Side-chain replacements in a minibinder against a LacI/GalR-like sensor domain

The target is a LacI/GalR-like sensor domain-containing transcriptional regulator from Planotetraspora mira, possibly just one domain of it: MPNEEGTKAATNHLADRGCRRIAIVTGRASDDVNMVTRRRCGYLAALAERGIGVDPALLFSLDDASMEAGREAARSLVDSGHEIDGVVAVTDTVALGVLRGLADRGLRVPEDVRLIGFDDIPESGFTVPSLSTVAPDHRWMAERAVELVAQRIRAPLRPTVQYIAPFELMIRESTR

The starting design is a 77-residue minibinder: MSDDGGTLITSLSKEVEYDGKTKTLILNVYDNGSSFYSSDYFKVVLWVNNDEPVDYMFPTREALKEFIKLFKKEFGR

Predicted starting complex, target first:
């Protein structure tokens, strides 16, 4: 999974589009899920490279990666007066919730807030607006996983090598 | 074994021969619907004999399906 690199590219894309107050909607800092940690690191790395200070209020913590959690996160960010203009959602499922939550508060995507997700699930091409997202190469991931299984069978004590899947930013309506 | 609360969807077991030795593969596939991530994230735990297990994560059903297809092709189920 291109967790750090993909999220960094997604955050940079929002900044390139002129976003200045970019929230990330992800798991709690105390969660020990490698994916959550690395995606948060990608967001932070993009901000650091651009000299943008980290505002803790813009690191929104979720209880779970559901659409409903994303909806409530968006409502809370708007209601708290944080003046966000960009959102990086940890998954496309969360991003679908964020779309609804922003609409509940009268904010338009991309006109008021730009939004980008991660995964490239089928639904991301069918929302209104269509969702920009990080699209990992699923076939490459599957092929690599089988290769790693074969290596594990042959040499179970050999140190494992972590590989990062290639990805593409799917630029759709939500970040134009 | 992982204790992260995922739901076991299926378990695949296979004996393979390598270098004159029989090894037992166990592949447990979990839907992580009770973890932080949605039911679209899938965890695959591989055991080779009693060695320490390794995990693979698939972010979509499409990626998981492709992995299972290739796994069955390579290892004969």

The site has two parts. The binder's strands and helix lie against a largely nonpolar target helix running from H138 to R154, while a binder loop reaches toward target M35, R39, T91 and D119. Every structure and outcome here is a model's prediction, not an experimental measurement. Each mutant is made from and compared with the reference, the best design so far, initially the starting design. Replacements always refer to the binder.

Mutant 1. What happens with F67N and F75I in the binder's helix?

Result: The mutant scores far below the reference and cannot be placed reliably on the target. In the reference, F67 covers target A142, A145, V146 and V149, and F75 covers target V149, A150 and I153. A polar asparagine and a smaller isoleucine probably cover this nonpolar surface poorly, though their effects cannot be separated.

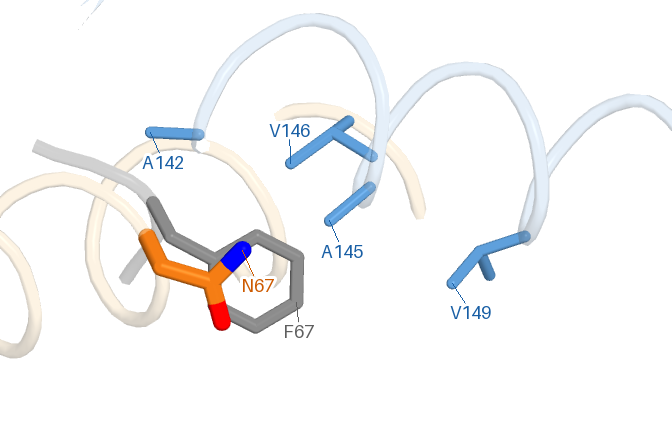
F67N beside target A142, A145, V146 and V149, with the old side chain gray, the new one orange and the target's residues blue. In every panel, a dashed line is a polar contact in that particular model; only those that persist from model to model count as bonds in the text.

Mutant 2. How does the design fare with S2Y, Y56E and M57Y?

Result: It is predicted to bind better, and all three replacements are carried forward. On the fourth strand, Y56 lies against target L148 and V149, whereas E56 touches target M141 and hydrogen-bonds to target Y163 and the backbone of target M1. The binder shifts, and its V54 takes over target L148 and V149. Position 2 has no lasting contact and position 57 only grazes the target, so the new hydrogen bonds are a plausible but unproven cause.

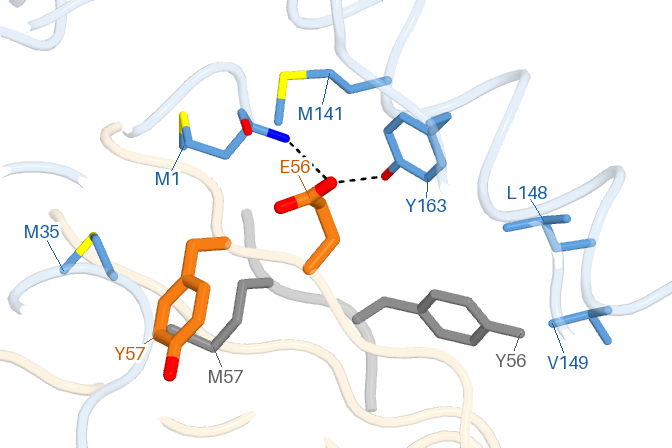
Y56E and M57Y with target M1, M35, M141, L148, V149 and Y163.

Mutant 3. What is the effect of Y37D, V48L and E56R?

Result: The combination is expected to hurt severely, and no trustworthy binding arrangement emerges. Loop residue Y37 has no stable contact in the reference, but V48, on the third strand, rests against target R152 and I153. Leucine may crowd that spot, and arginine cannot accept hydrogen bonds as E56 does. Any of the three could be responsible.

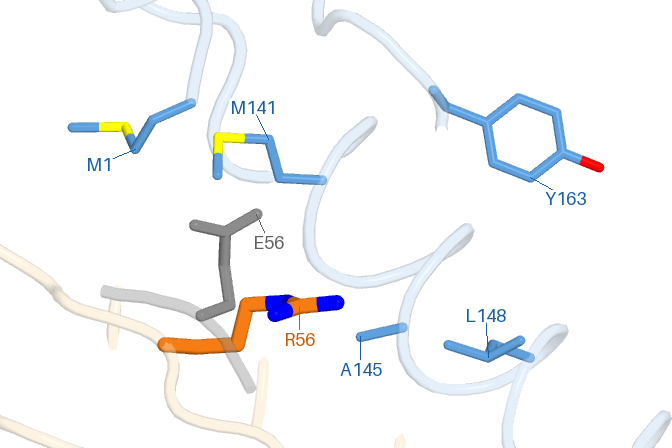
E56R with target M1, M141, A145, L148 and Y163.

Mutant 4. How does E74I, in the helix, compare with the reference?

Result: It is inferior by the score. Both side chains touch target V146, so the more hydrophobic one finds no new partner. Elsewhere, binder L25 and Y37 gain contacts and binder E56 loses its backbone hydrogen bond to the target. These scattered changes do not clearly explain the decline.

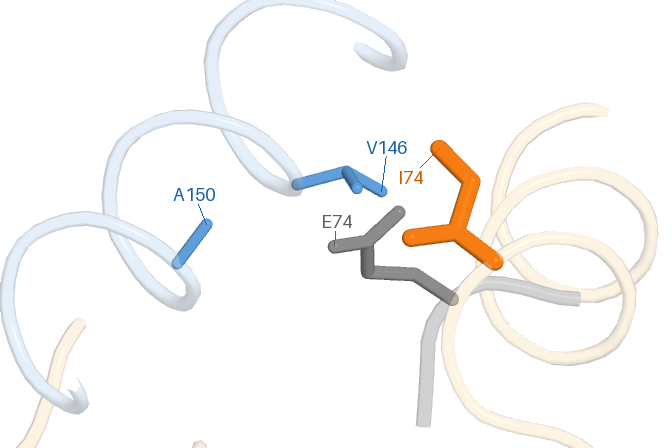
E74I beside target V146 and A150.

Mutant 5. What do K23Y and E56Y do together?

Result: The pair is predicted to destabilize the complex. On the second strand, K23 hydrogen-bonds to the backbone of target I153, near the end of the target helix; tyrosine keeps the touch but not the bond. Y56 returns to target L148 and V149, giving up the glutamate's hydrogen bonds. The binder shifts, and its Y41 loses a hydrogen bond to target R39. The lost polar links likely matter, but neither replacement is tested alone.

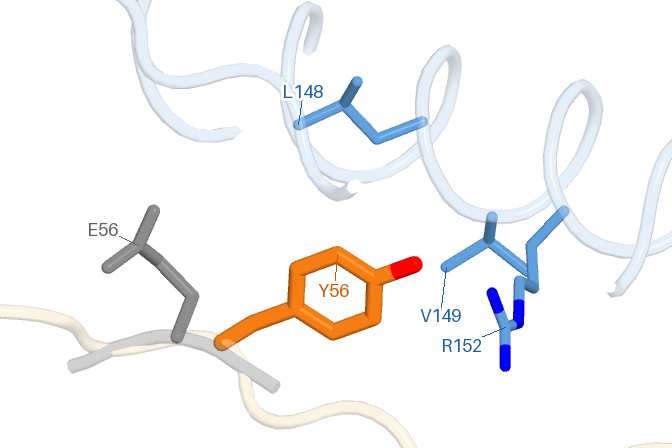
E56Y with target L148, V149 and R152, the old binder superimposed on the new pose.

Mutant 6. What follows from Y18D, G33D and Y41F?

Result: Predicted binding is much worse, and the binder's position becomes uncertain. In the reference, Y18 on the first strand lies over target I153 and R154, and loop residue G33 has no lasting contact. Y41 hydrogen-bonds to target R39 and D119, which the phenylalanine side chain cannot do without a hydroxyl. That loss, a charge beside target I153 or a less flexible loop could each contribute.

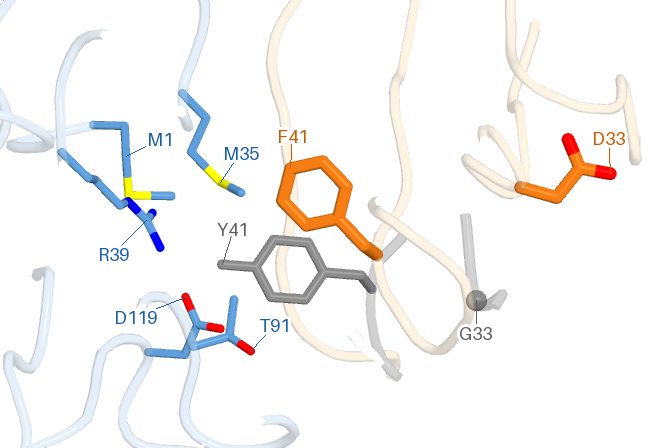
Y41F and G33D with target M1, M35, R39, T91 and D119.

Mutant 7. Where do L46K, E52S and L70Y leave the design?

Result: They leave it far inferior by the score, with no dependable placement. In the reference, L46 on the third strand meets target V149, the backbone of loop residue E52 bonds to target R152, and L70 in the helix sits on target A142 and E143. A lysine against valine is a likely liability, and tyrosine may be too bulky at 70, but the causes remain entangled.

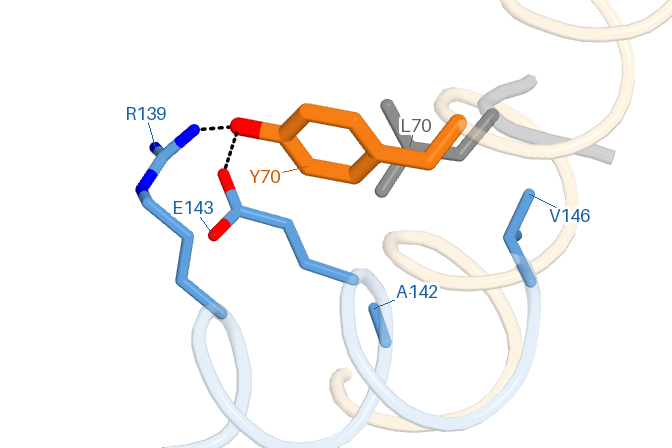
L70Y with target R139, A142, E143 and V146.

Mutant 8. What does S39L do in the binder's loop?

Result: It is predicted to stabilize the complex and joins the reference. Serine makes no lasting contact, whereas leucine reaches target M35, V36, V90 and T91. Filling this mostly nonpolar patch probably accounts for the gain, which comes even though binder E56 loses its backbone hydrogen bond to the target.

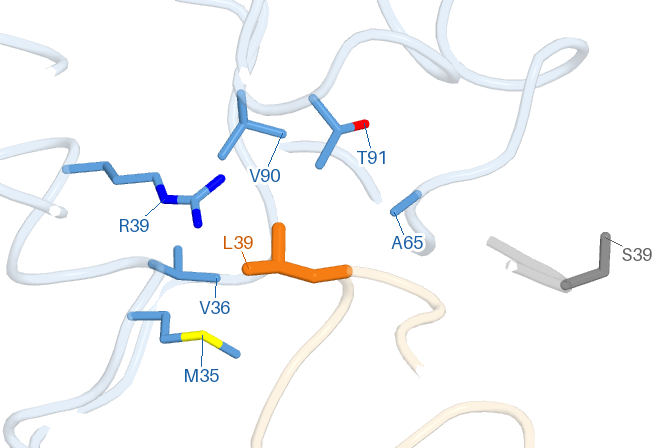
S39L with target M35, V36, R39, A65, V90 and T91, the old binder superimposed on the new pose.

Mutant 9. How do L25V, L39S and E52P affect the design?

Result: Together they score below the reference. Serine at 39 abandons the patch around target V36 and V90. On the second strand, L25 only brushes target V149, while V25 reaches target I153. P52 preserves the backbone hydrogen bond to target R152. Given mutant 8, the loss of L39 is the likeliest cause.

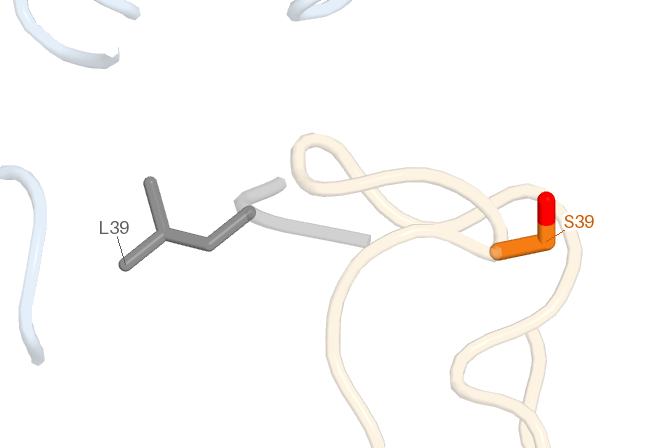
L39S, with the old binder superimposed on the new pose and no target residue near enough to draw.

Mutant 10. What happens with Y41L in the same loop as position 39?

Result: The design is predicted to bind worse. Tyrosine touches target M1, M35, R39, T91 and D119, hydrogen-bonding to the arginine and aspartate, while leucine holds no lasting contact. This partly charged spot appears to need both reach and a polar tip, which also fits the phenylalanine in mutant 6.

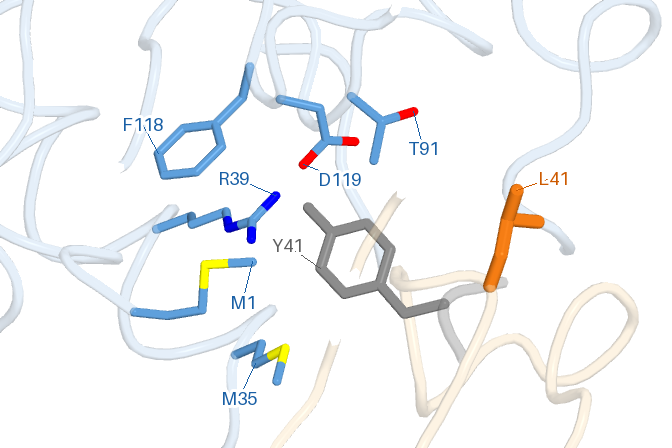
Y41L with target M1, M35, R39, T91, F118 and D119.

Mutant 11. How does the pair L25V and V54I fare?

Result: It is superior by the score, and both replacements are kept. V25 again trades a glancing contact with target V149 for one with target I153. On the fourth strand, I54 retains valine's contacts with target L148 and V149 and adds target R152. A closer nonpolar fit along the target helix is a reasonable explanation, though the credit cannot be divided.

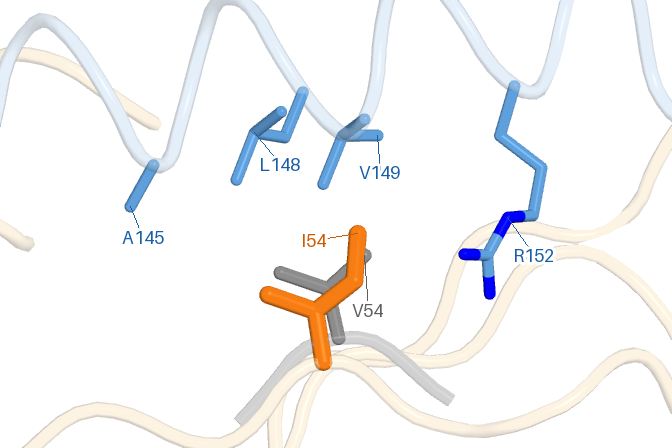
V54I beside target A145, L148, V149 and R152.

Mutant 12. What comes of the loop replacements M1S, S34K and F36P?

Result: The set is expected to help and passes into the reference. Position 1 remains essentially out of contact. Unlike the serine, K34 engages the target, touching its D64 and S66 and forming a backbone-to-backbone hydrogen bond with its A65. F36 spreads over target residues including G27, V36, L62 and A65; P36 instead touches target R28, D63 and D64, with a backbone bond to that arginine. Binder Y37 now meets target R28 and S30. Proline may brace the loop for these backbone bonds, and lysine plausibly suits the acidic neighborhood.

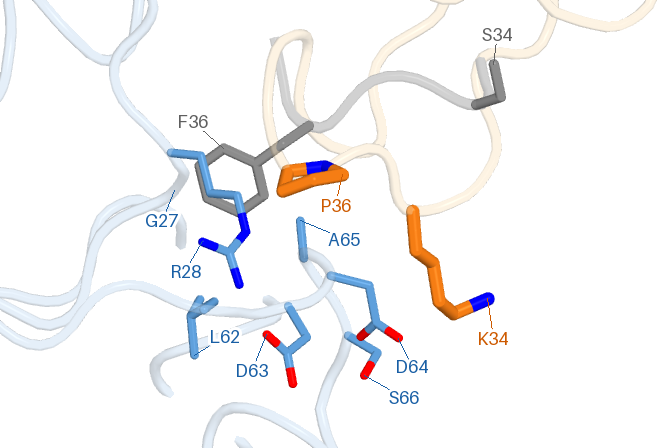
F36P and S34K with target G27, R28, L62, D63, D64, A65 and S66.

Mutant 13. What is the effect of Y18L and Y37F?

Result: The mutant scores far below the reference. L18 keeps tyrosine's contacts with target I153 and R154, but F37 only skims target R28 and S30, and binder K34 and P36 lose their backbone bonds to the target. The hydroxyl at 37 may help seat the loop on this polar surface, although Y18L could also contribute.

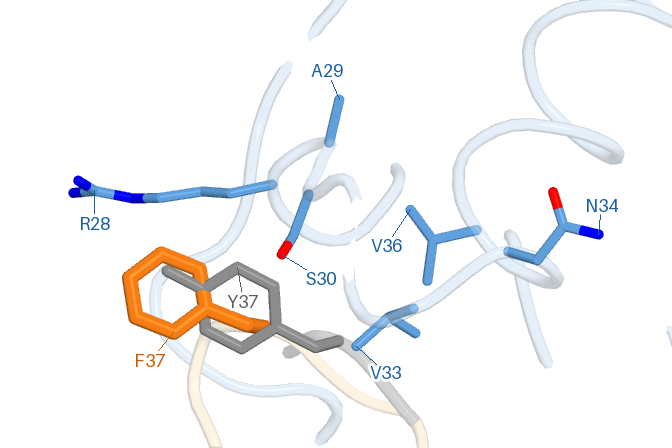
Y37F with target R28, A29, S30, V33, N34 and V36.

Mutant 14. How do P36H, E52Q and L70W compare with the reference?

Result: They are predicted to destabilize the complex greatly. H36 lacks proline's backbone bond and scarcely reaches target R28, while binder K34 loses its bond to target A65. Q52 keeps the backbone bond to target R152, and W70 extends leucine's contact with target A142 to target R139 and E143. The loosened loop is the likeliest cause, and the larger helix contact evidently does not compensate.

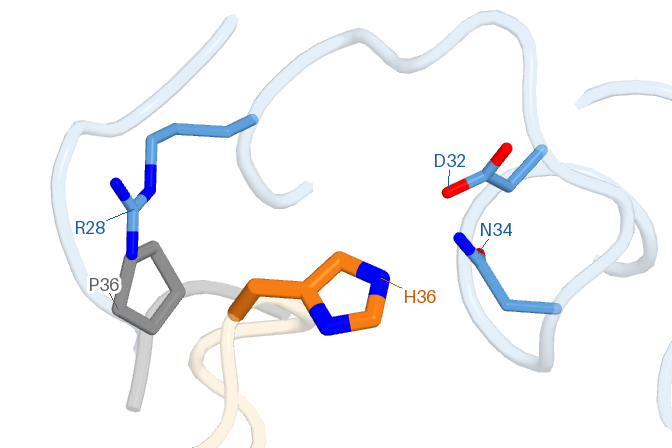
P36H with target R28, D32 and N34, the old binder superimposed on the new pose.

Mutant 15. What do Y37E, L39P and E52R bring about?

Result: They are expected to hurt. E37 leaves target R28 and S30 and sits near target D32, a like charge. P39 touches target M35 and T91 but gives up leucine's contacts with target V36, A65 and V90. R52 loses the backbone bond to target R152, although binder D51 gains a salt bridge there. With binder K34's backbone bond also gone, several losses probably add up.

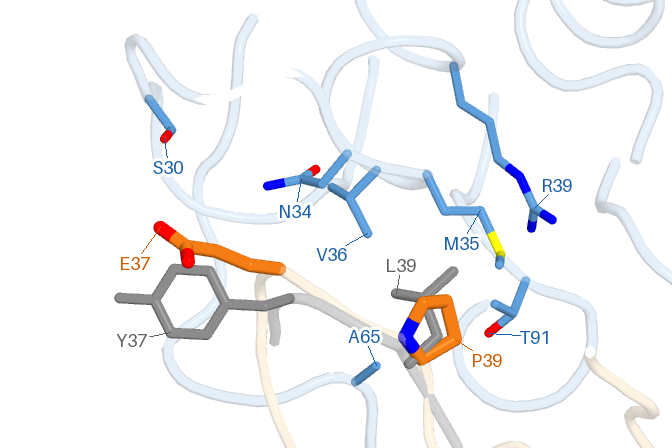
L39P and Y37E with target S30, N34, M35, V36, R39, A65 and T91.

Mutant 16. What happens with K14Y and D51L?

Result: The design is predicted to bind better, and both replacements are kept. Position 14, on the first strand, has no lasting contact either way. In a loop, D51 touches target R152, and L51 touches both that residue and target P156. Nonpolar packing against proline and the arginine's hydrocarbon stem may explain the gain, though an indirect effect of K14Y is possible.

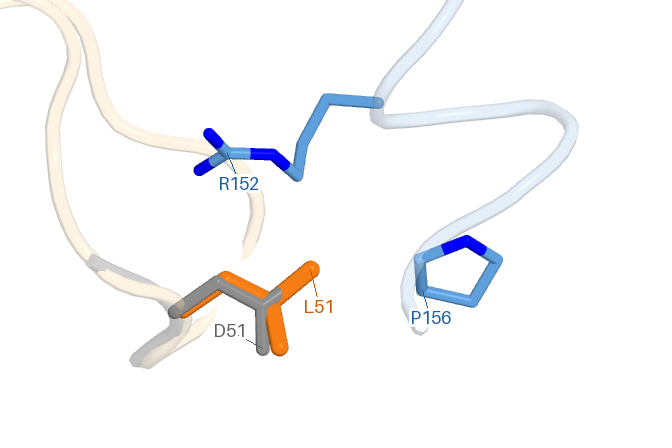
D51L beside target R152 and P156.

Mutant 16 is the best design overall. It scores far above the starting design, has a confidently predicted interface, and carries M1S, S2Y, K14Y, L25V, S34K, F36P, S39L, D51L, V54I, Y56E and M57Y.

Its sequence is: SYDDGGTLITSLSYEVEYDGKTKTVILNVYDNGKSPYSLDYFKVVLWVNNLEPIDEYFPTREALKEFIKLFKKEFGR

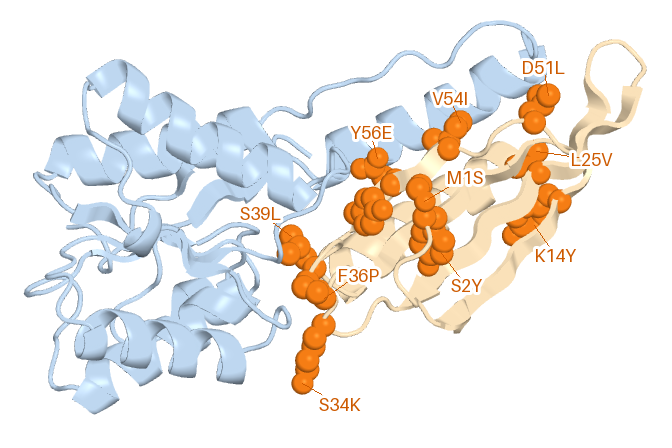
The whole final complex, with the target pale blue, the binder pale orange and side chains that differ from the start as orange spheres.

Along the target helix from A142 to I153, the predictions favor nonpolar cover: aromatic rings at binder positions 18, 67 and 75, and aliphatic side chains at 25, 46, 48, 51, 54 and 70. Polar links border that surface, from binder K23 to the backbone of target I153, binder E56 to target Y163, and binder E66 to target R139. Most of these preferences rest on combined replacements or on contacts alone.

The clearest evidence concerns the binder's loop, where the predictions favor leucine at 39 for the patch around target V36 and V90, and tyrosine at 41 for target R39 and D119. They also favor K34, P36 and Y37 as a group, with backbone bonds to target A65 and R28. They argue against polar or charged side chains on the helix's nonpolar face, an acid near target D32, removing the tyrosines at 37 and 41, and assuming that a greasier side chain, as in E74I, must help.